# Mutating a nanobody against an mRNA interferase

The target is the mRNA interferase of Sulfurimonas sediminis.

Target sequence: MMYKRGEIILVNLNPQKNNEAGKIRPCVVISSTEVNEILELLTVLPCTTNLLGEGLFRVFLPTREKLEKDCEVMVEQIRGISYKRVLGSLGITSTQELQKIEQGLKALLEL

Starting nanobody, numbered sequentially along the chain: QVQLVESGGGLVQAGGSLRLSCAASGYTDSIAYMGWFRQAPGKEREGVAAMSRSSGNPLYADSVKGRFTISRDKGKNTVYLQMDSLKPEDTATYYCAAIVYSRDSDYLAHWGQGTQVTVSS

Folding the sequences together gives this model.
């Protein structure tokens, strides 16, 4: 299974043993494409439809063919997930969108 | 609330086919995606296929690409999973899911009761 850095994927973020209603949401893959092929784990940033406005840790993704609602990437909500939690690809971020995400990650991680 | 009713599971020989259906009722206007997960005993529930509500574009997990096809009826509230070239490793309980918008959680999944698919060698 191969997902590329910058790809938007639909992901089940809840654990199997969680008794709460599950959260399935778009996420942006930020881990290296080459590393993703080696590991059974993806590093992702979840998106939310609770729009607060763009900022260093909030990157806007407008609707597009497979992305049903305007959303914001939550850069600070970085997570590792199994690729088995992925339902499929919704598309890929633009160069500009990925650059904003990378700026947020550098700030978050002091890189 | 969204209510989901699955049907079409059963026992089939390897190489055979089954067609699952899932009908959504209730507050269906808030559904963003409908799709299928599956879970074998002792394993994590894994994604299979989904369809975006407004565009009708399909999404597939790599393990089923080329073998499974998701489609829907004209009303967009029933999705179908055509499962061809079935293998014993496809044996699982198949759950319909509707991914809806929620102010409290922004996205929320509703699950069906599941339908058993058993593929014999």
């Amino acid at each position: 299974m191969m997902y590329k850095r910058g790809e938007i994927i639909l992901v089940n973020l809840n654990p199997q043993k969680n008794n709460e209603a599950g959260k399935i949401r778009p996420c942006v893959v930020i881990s290296s494409t080459e590393v993703n092929e080696i590991l059974e784990l993806l590093t992702v940033l979840p998106c939310t439809t609770n729009l607060l406005g763009e900022g260093l840790f909030r990157v806007f993704l407008p609707t597009r063919e497979k992305l049903e609602k305007d959303c914001e990437v939550m850069v600070e909500q970085i997570r590792g997930i199994s690729y088995k939690r992925v339902l499929g690809s919704l598309g890929i971020t633009s160069t500009q969108e990925l650059q904003k995400i990378e700026q947020g990650l550098k700030a978050l991680l002091e890189l | 609330q969204v209510q989901l009713v699955e049907s079409g599971g059963g026992l089939v020989q390897a190489g055979g086919s089954l067609r699952l259906s899932c009908a959504a009722s209730g507050y269906t206007d808030s559904i963003a995606y409908m799709g299928w997960f599956r879970q074998a005993p002792g394993k994590e529930r894994e994604g299979v296929a989904a369809m975006s509500r407004s565009s009708g574009n399909p999404l597939y997990a790599d393990s089923v690409k080329g073998r499974f096809t998701i489609s829907r009826d004209k009303g967009k509230n029933t999705v179908y999973l055509q499962m061809d070239s079935l293998k014993p490793e496809d044996t699982a309980t198949y759950y319909c899911a509707a991914i809806v918008y929620s102010r409290d959680s922004d996205y929320l999944a509703h699950w069906g009761q599941g339908t058993q698919v058993t593929v014999s060698s």

All structures and binding effects here are model predictions, not experimental results.

## Round 1: methionine in place of Ser52

Methionine at position 52 in CDR2 leaves computed binding about level. Serine hydrogen-bonds to the target's Glu68; methionine gives up that bond but lies against Glu65, Lys66 and Glu68. The wider contact may offset the loss, and Ser52 stays.

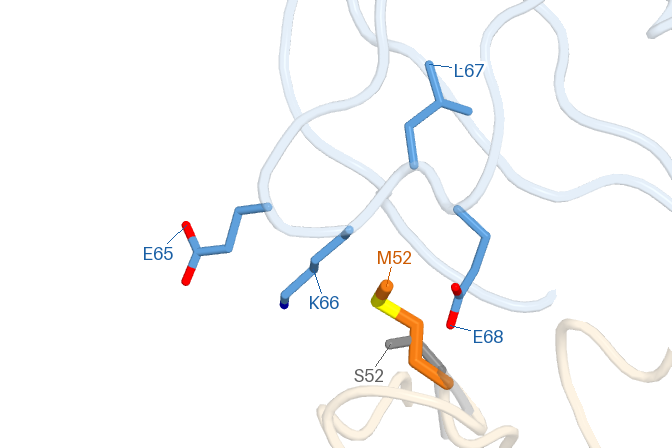
Methionine in place of Ser52 near the target's Glu65, Lys66 and Glu68, with the old side chain gray, the new one orange and target residues blue. Only one of the repeated predictions is pictured each time, with dashes for its possible hydrogen bonds; only those that persist from model to model count as bonds in the text.

## Round 2: tyrosine in place of Leu59

Tyrosine at this CDR2 position comes out far behind in the prediction. Leucine makes a hydrophobic contact with the target's Leu90, whereas the mutant cannot be placed reliably. A rigid ring may be too bulky here. Leu59 stays.

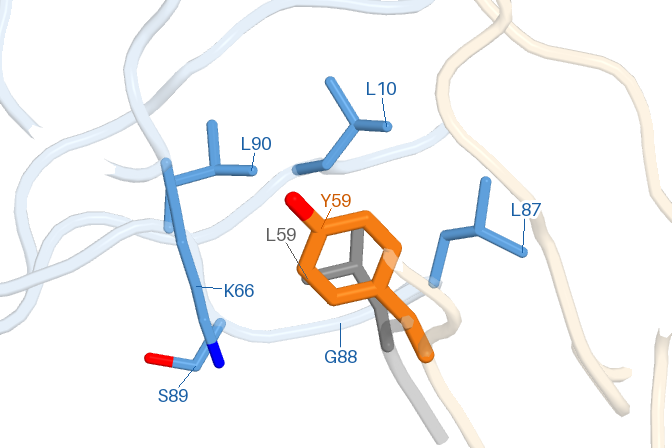
Tyrosine in place of Leu59, with the target's Leu10, Lys66 and Leu90.

## Round 3: asparagine in place of Asp106

This CDR3 mutation is predicted to weaken binding. Aspartate forms a salt bridge with the target's Arg25 and a hydrogen bond with Thr48. The mutant's pose is uncertain, but asparagine is similar in shape and uncharged, which suggests the charge matters. Asp106 is retained.

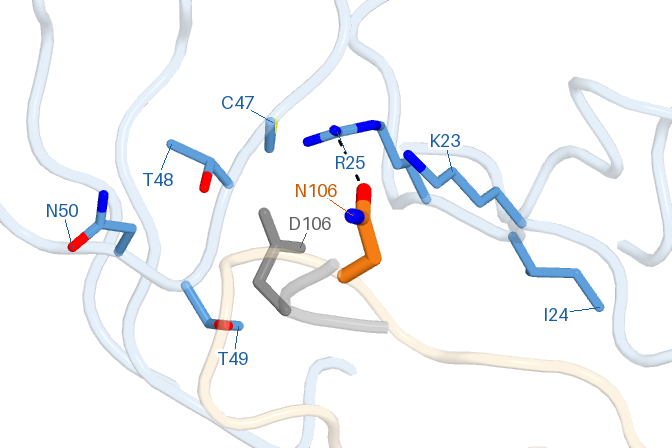
Asparagine in place of Asp106, with the target's Arg25 and Thr48.

## Round 4: tyrosine in place of Ser52

With tyrosine at position 52, computed binding goes down sharply. Serine's hydrogen bond to the target's Glu68 has no dependable modelled replacement. Since methionine also lacks that bond and is tolerated, the ring's bulk is the likelier problem. The mutation is dropped.

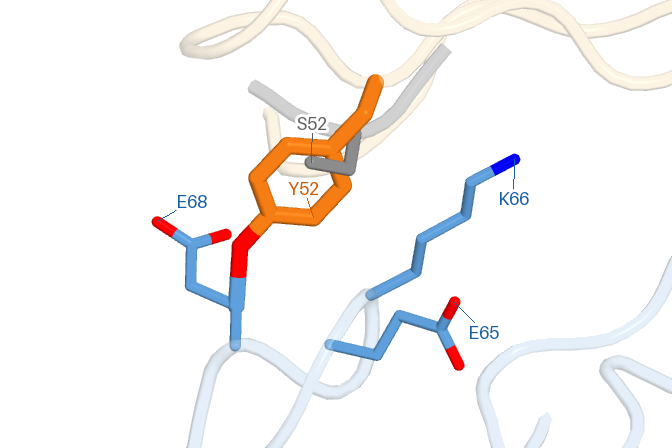
Tyrosine in place of Ser52, with the target's Glu65, Lys66 and Glu68.

## Round 5: lysine in place of Ile99

Lysine at this CDR3 position is expected to hurt badly. Isoleucine rests against the target's Ile24, and the mutant yields no trustworthy pose. Bringing a charge into a hydrophobic contact is probably costly, so Ile99 remains.

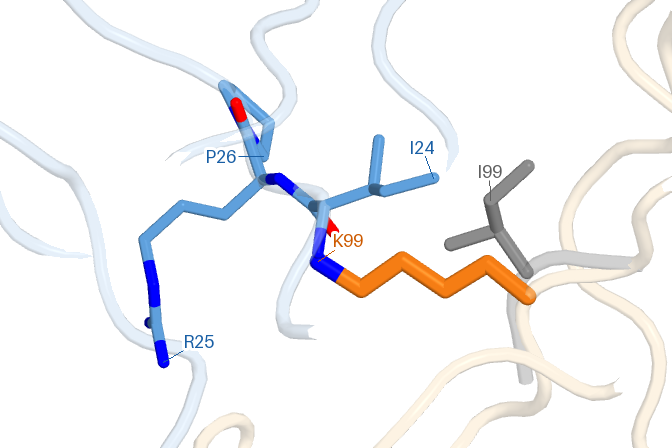
Lysine in place of Ile99, laid onto the earlier design's pose, with the target's Ile24 and Arg25.

## Round 6: phenylalanine in place of Leu108

Phenylalanine here in CDR3 makes little difference to the prediction. Both side chains touch only the target's Ala21, so the larger ring finds no new partner. Leu108 stays.

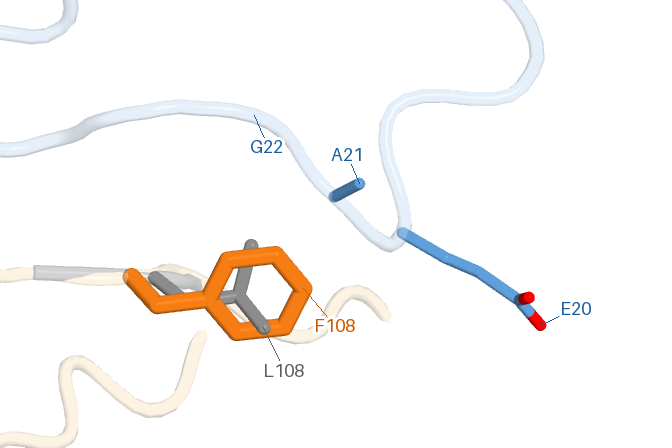
Phenylalanine in place of Leu108, with the target's Glu20, Ala21 and Gly22.

## Round 7: asparagine in place of Ala32

This CDR1 mutation is about even by the score. Alanine touches the target's Glu68, while asparagine only grazes Lys69. The binder's Tyr33 loses its hold on the target's Glu68, but the binder's Ser55 gains a hydrogen bond to it. These and other shifts seem to cancel, and Ala32 is kept.

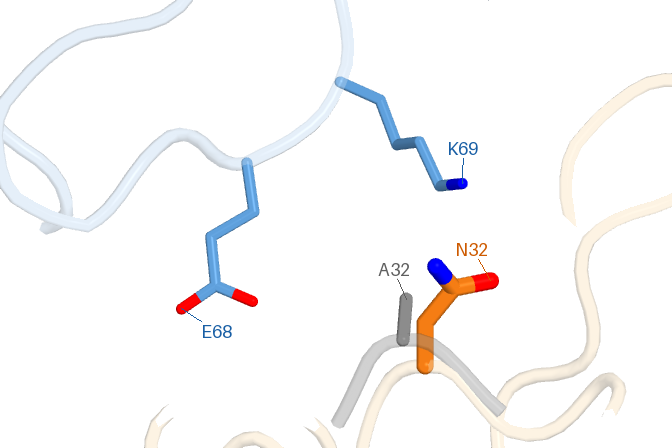
Asparagine in place of Ala32, with the target's Glu68 and Lys69.

## Round 8: isoleucine in place of Ser52

Computed binding holds roughly steady with isoleucine at position 52. It trades serine's hydrogen bond for nonpolar contact with the target's Lys66 and Glu68, and the binder's Arg53 loses its backbone bond to Glu68. As with methionine, packing may compensate. Serine stays.

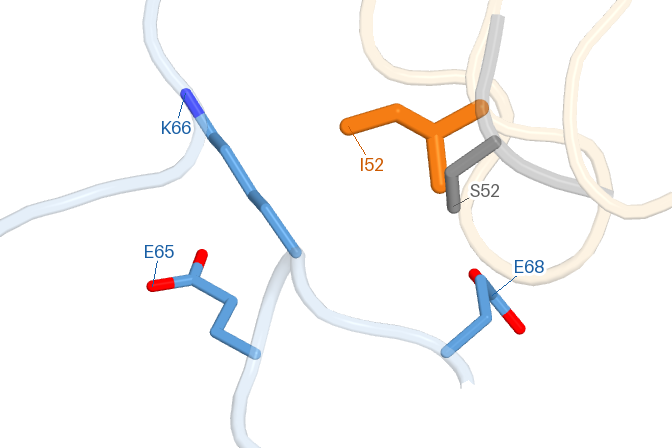
Isoleucine in place of Ser52, with the target's Lys66 and Glu68.

## Round 9: tryptophan in place of Tyr107

Tryptophan at this CDR3 position is predicted to strengthen binding. It keeps tyrosine's contacts with the target's Arg25, Pro26 and Thr49 and also reaches Lys69 and Cys71. The larger ring appears to cover this patch more fully, and the mutant becomes the best design so far.

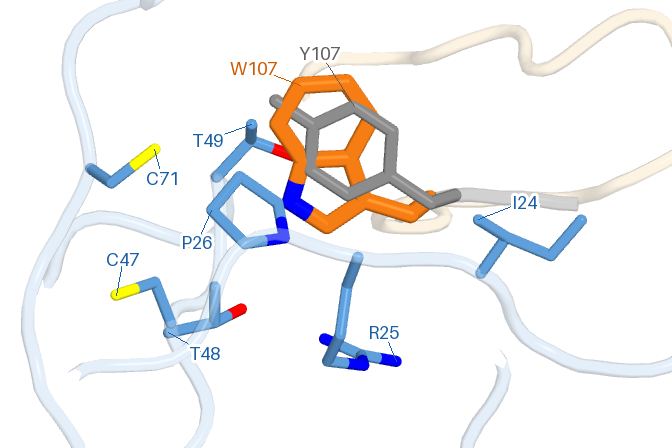
Tryptophan in place of Tyr107, with the target's Arg25, Pro26, Thr49 and Cys71.

## Round 10: histidine in place of Ser54

On the Trp107 design, histidine at this CDR2 position comes out about even in the prediction. Like serine, it hydrogen-bonds to the target's Glu68 through both backbone and side chain. Its ring adds some contact without a clear benefit, so Ser54 remains.

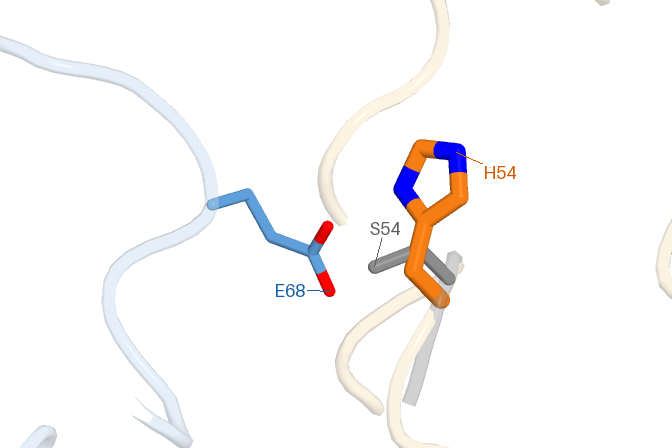
Histidine in place of Ser54, with the target's Glu68.

## Round 11: asparagine in place of Tyr101

Computed binding goes up substantially with asparagine at this CDR3 position. Tyrosine touches the target's Thr49 and Lys69, asparagine only Lys69. Meanwhile, the backbones of the binder's Asp106 and Trp107 gain hydrogen bonds to the target's Lys23 and Ile24, respectively, and the binder's Arg45 reaches the target's Gln16. Removing the ring may let the loop settle more closely. Asn101 joins Trp107 in the best design so far.

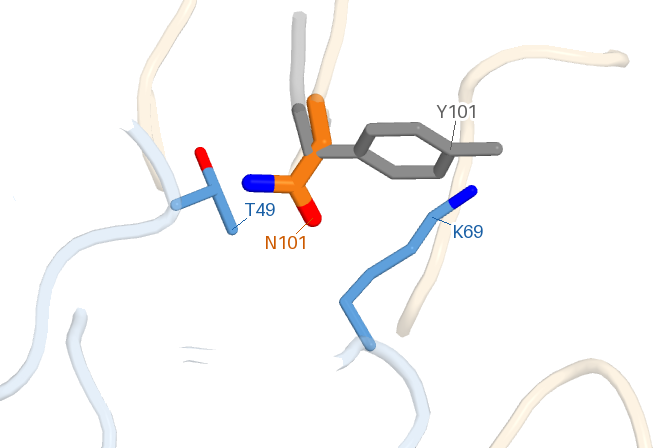
Asparagine in place of Tyr101, with the target's Thr49 and Lys69.

## Round 12: methionine in place of Ala109

This CDR3 mutation is far inferior by the score. Alanine touches the target's Ile24 and forms a backbone hydrogen bond with Gly22. The mutant's placement is unreliable, but such a close backbone approach may leave no room for a long side chain. Ala109 stays.

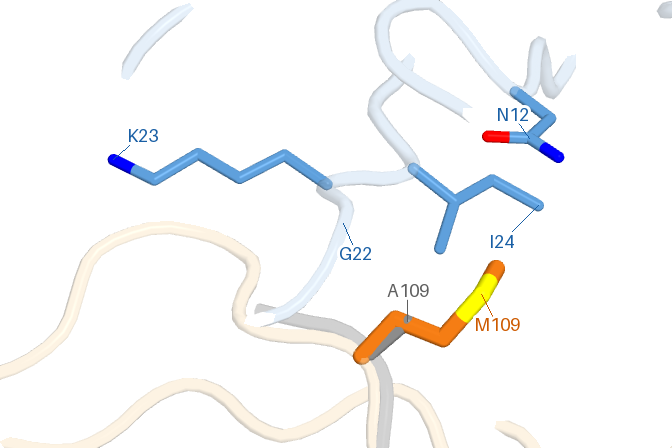
Methionine in place of Ala109, with the target's Gly22 and Ile24.

## Round 13: isoleucine in place of Ser54

Isoleucine at position 54 is expected to hurt. It merely brushes the target's Glu68, losing serine's hydrogen bonds, and the binder's Arg53 loses its bond too. A new one from the binder's Ser55 apparently cannot compensate. Given histidine's tolerance, this position seems to need a hydrogen-bond donor, and serine is kept.

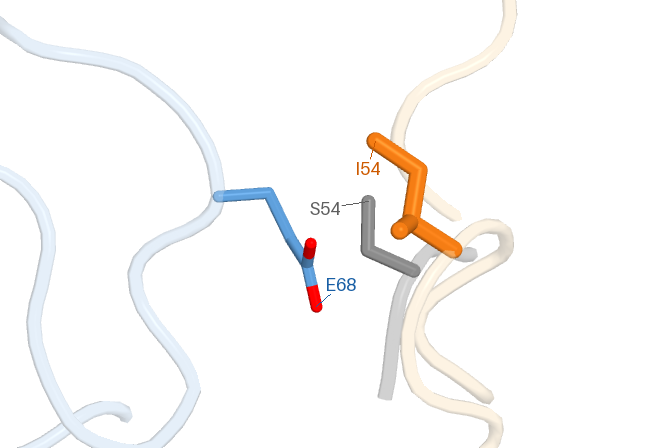
Isoleucine in place of Ser54, with the target's Glu68.

## Round 14: lysine in place of Ile99

Tried now alongside Asn101 and Trp107, lysine again falls far behind in the prediction. Isoleucine still contacts the target's Ile24, and the mutant again has no credible pose. The altered loop seems no more able to house a charge here, so lysine is discarded.

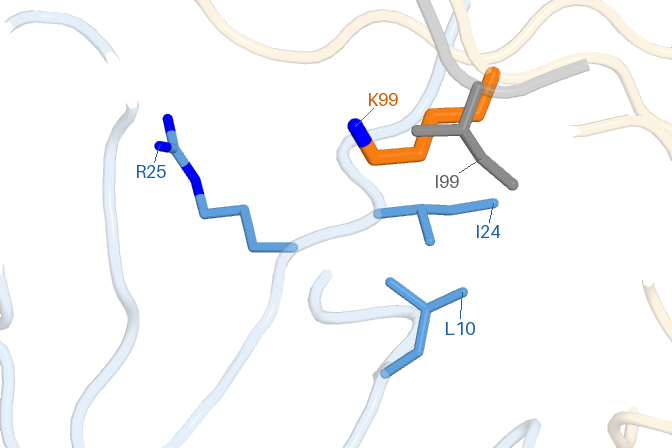
Lysine in place of Ile99, with the target's Leu10, Ile24 and Arg25.

## Round 15: alanine in place of Leu59

With alanine at position 59, computed binding goes down. The short side chain touches the target's Gly88 but no longer reaches Leu90. Together with the tyrosine result, this suggests a site suited to a medium-sized hydrophobic residue. Leu59 stays.

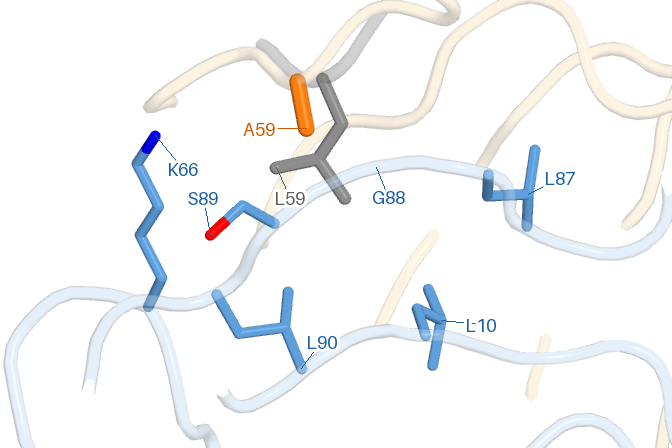
Alanine in place of Leu59, with the target's Gly88 and Leu90.

## Round 16: isoleucine in place of Tyr33

This CDR1 mutation is predicted to weaken binding. Tyrosine lies against the target's Leu10, Glu68 and Leu90 and hydrogen-bonds to the backbone of Lys66 and Glu68. Isoleucine keeps only the Leu10 contact. New hydrogen bonds elsewhere apparently cannot replace the ring and its hydroxyl, so Tyr33 is retained.

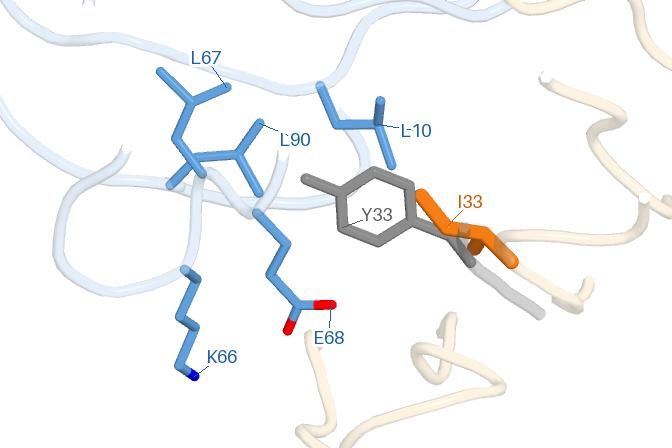
Isoleucine in place of Tyr33, with the target's Leu10, Lys66, Glu68 and Leu90.

## Round 17: valine in place of Ile99

Valine at position 99 comes out ahead in the prediction. It touches the target's Ile24 just as isoleucine does, while the binder's Arg45 and Leu108 lose their contacts with the target's Gln16 and Ala21. The contacts do not explain the gain, though a smaller hydrophobic group may fit more easily. Val99 enters the best design so far.

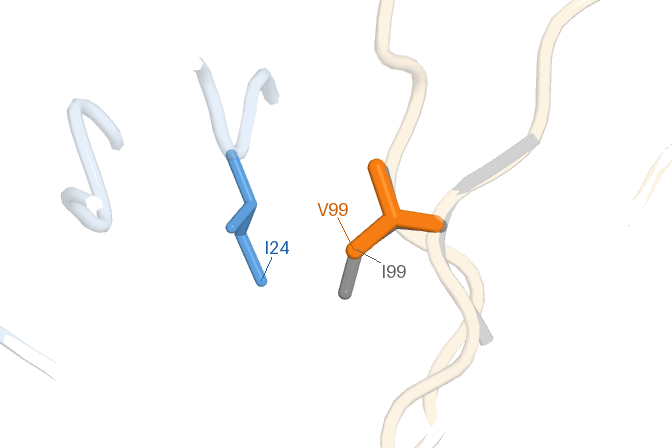
Valine in place of Ile99, with the target's Ile24.

## Round 18: glutamate in place of Trp107

Glutamate at position 107 is expected to hurt severely. The backbone bond to the target's Ile24 survives, but the ring's contacts with Arg25, Pro26, Thr49 and Lys69 vanish, as does its hydrogen bond to the Cys47 backbone. No salt bridge forms despite the positive charges nearby, suggesting that this patch rewards aromatic surface. Trp107 stays.

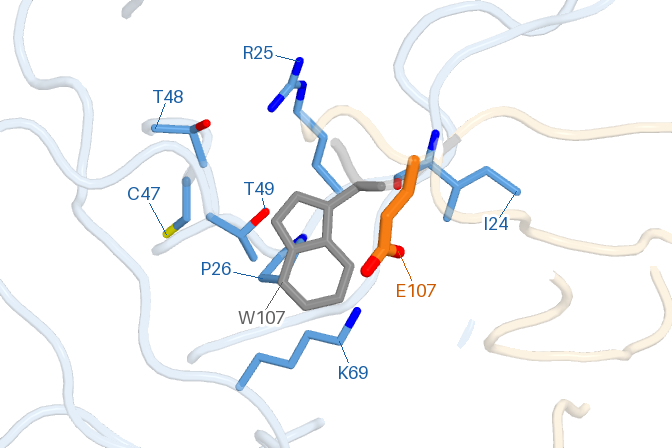
Glutamate in place of Trp107, with the target's Arg25, Pro26, Cys47, Thr49 and Lys69.

## The final design

The best design overall carries Val99, Asn101 and Trp107, all in CDR3. It comes out far ahead of the start in the prediction, with a confidently modelled interface.

Final sequence: QVQLVESGGGLVQAGGSLRLSCAASGYTDSIAYMGWFRQAPGKEREGVAAMSRSSGNPLYADSVKGRFTISRDKGKNTVYLQMDSLKPEDTATYYCAAVVNSRDSDWLAHWGQGTQVTVSS

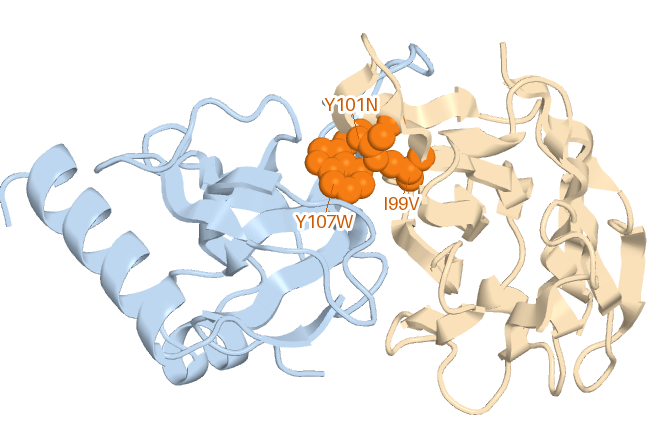
The whole final complex, with the target pale blue, the binder pale orange and the mutated side chains as orange spheres.

## What this target wants from a binder

In CDR3, the predictions favor a large aromatic residue at 107 over the target's Arg25, Pro26 and Thr49, and a negative charge at 106 facing Arg25. They prefer small hydrophobic residues at 99 and 109 against the target's Ile24. Asparagine outperforms tyrosine at 101, possibly by letting the loop's backbone pair with the target's.

Around the target's Glu68 and Leu90, they favor the binder's Tyr33, a hydrogen-bond donor at 54 and leucine at 59. The binder's framework also touches the target, with Phe37 and Trp111 against Ile24, and Glu44 and Glu46 forming salt bridges to Arg85 and Lys84, though none was mutated.

Binder positions 32, 52 and 108 accept some substitutions without predicted gain. The predictions argue against tyrosine at 52 or 59, alanine at 59, isoleucine at 33 or 54, lysine at 99, glutamate at 107, methionine at 109 and removal of the charge at 106.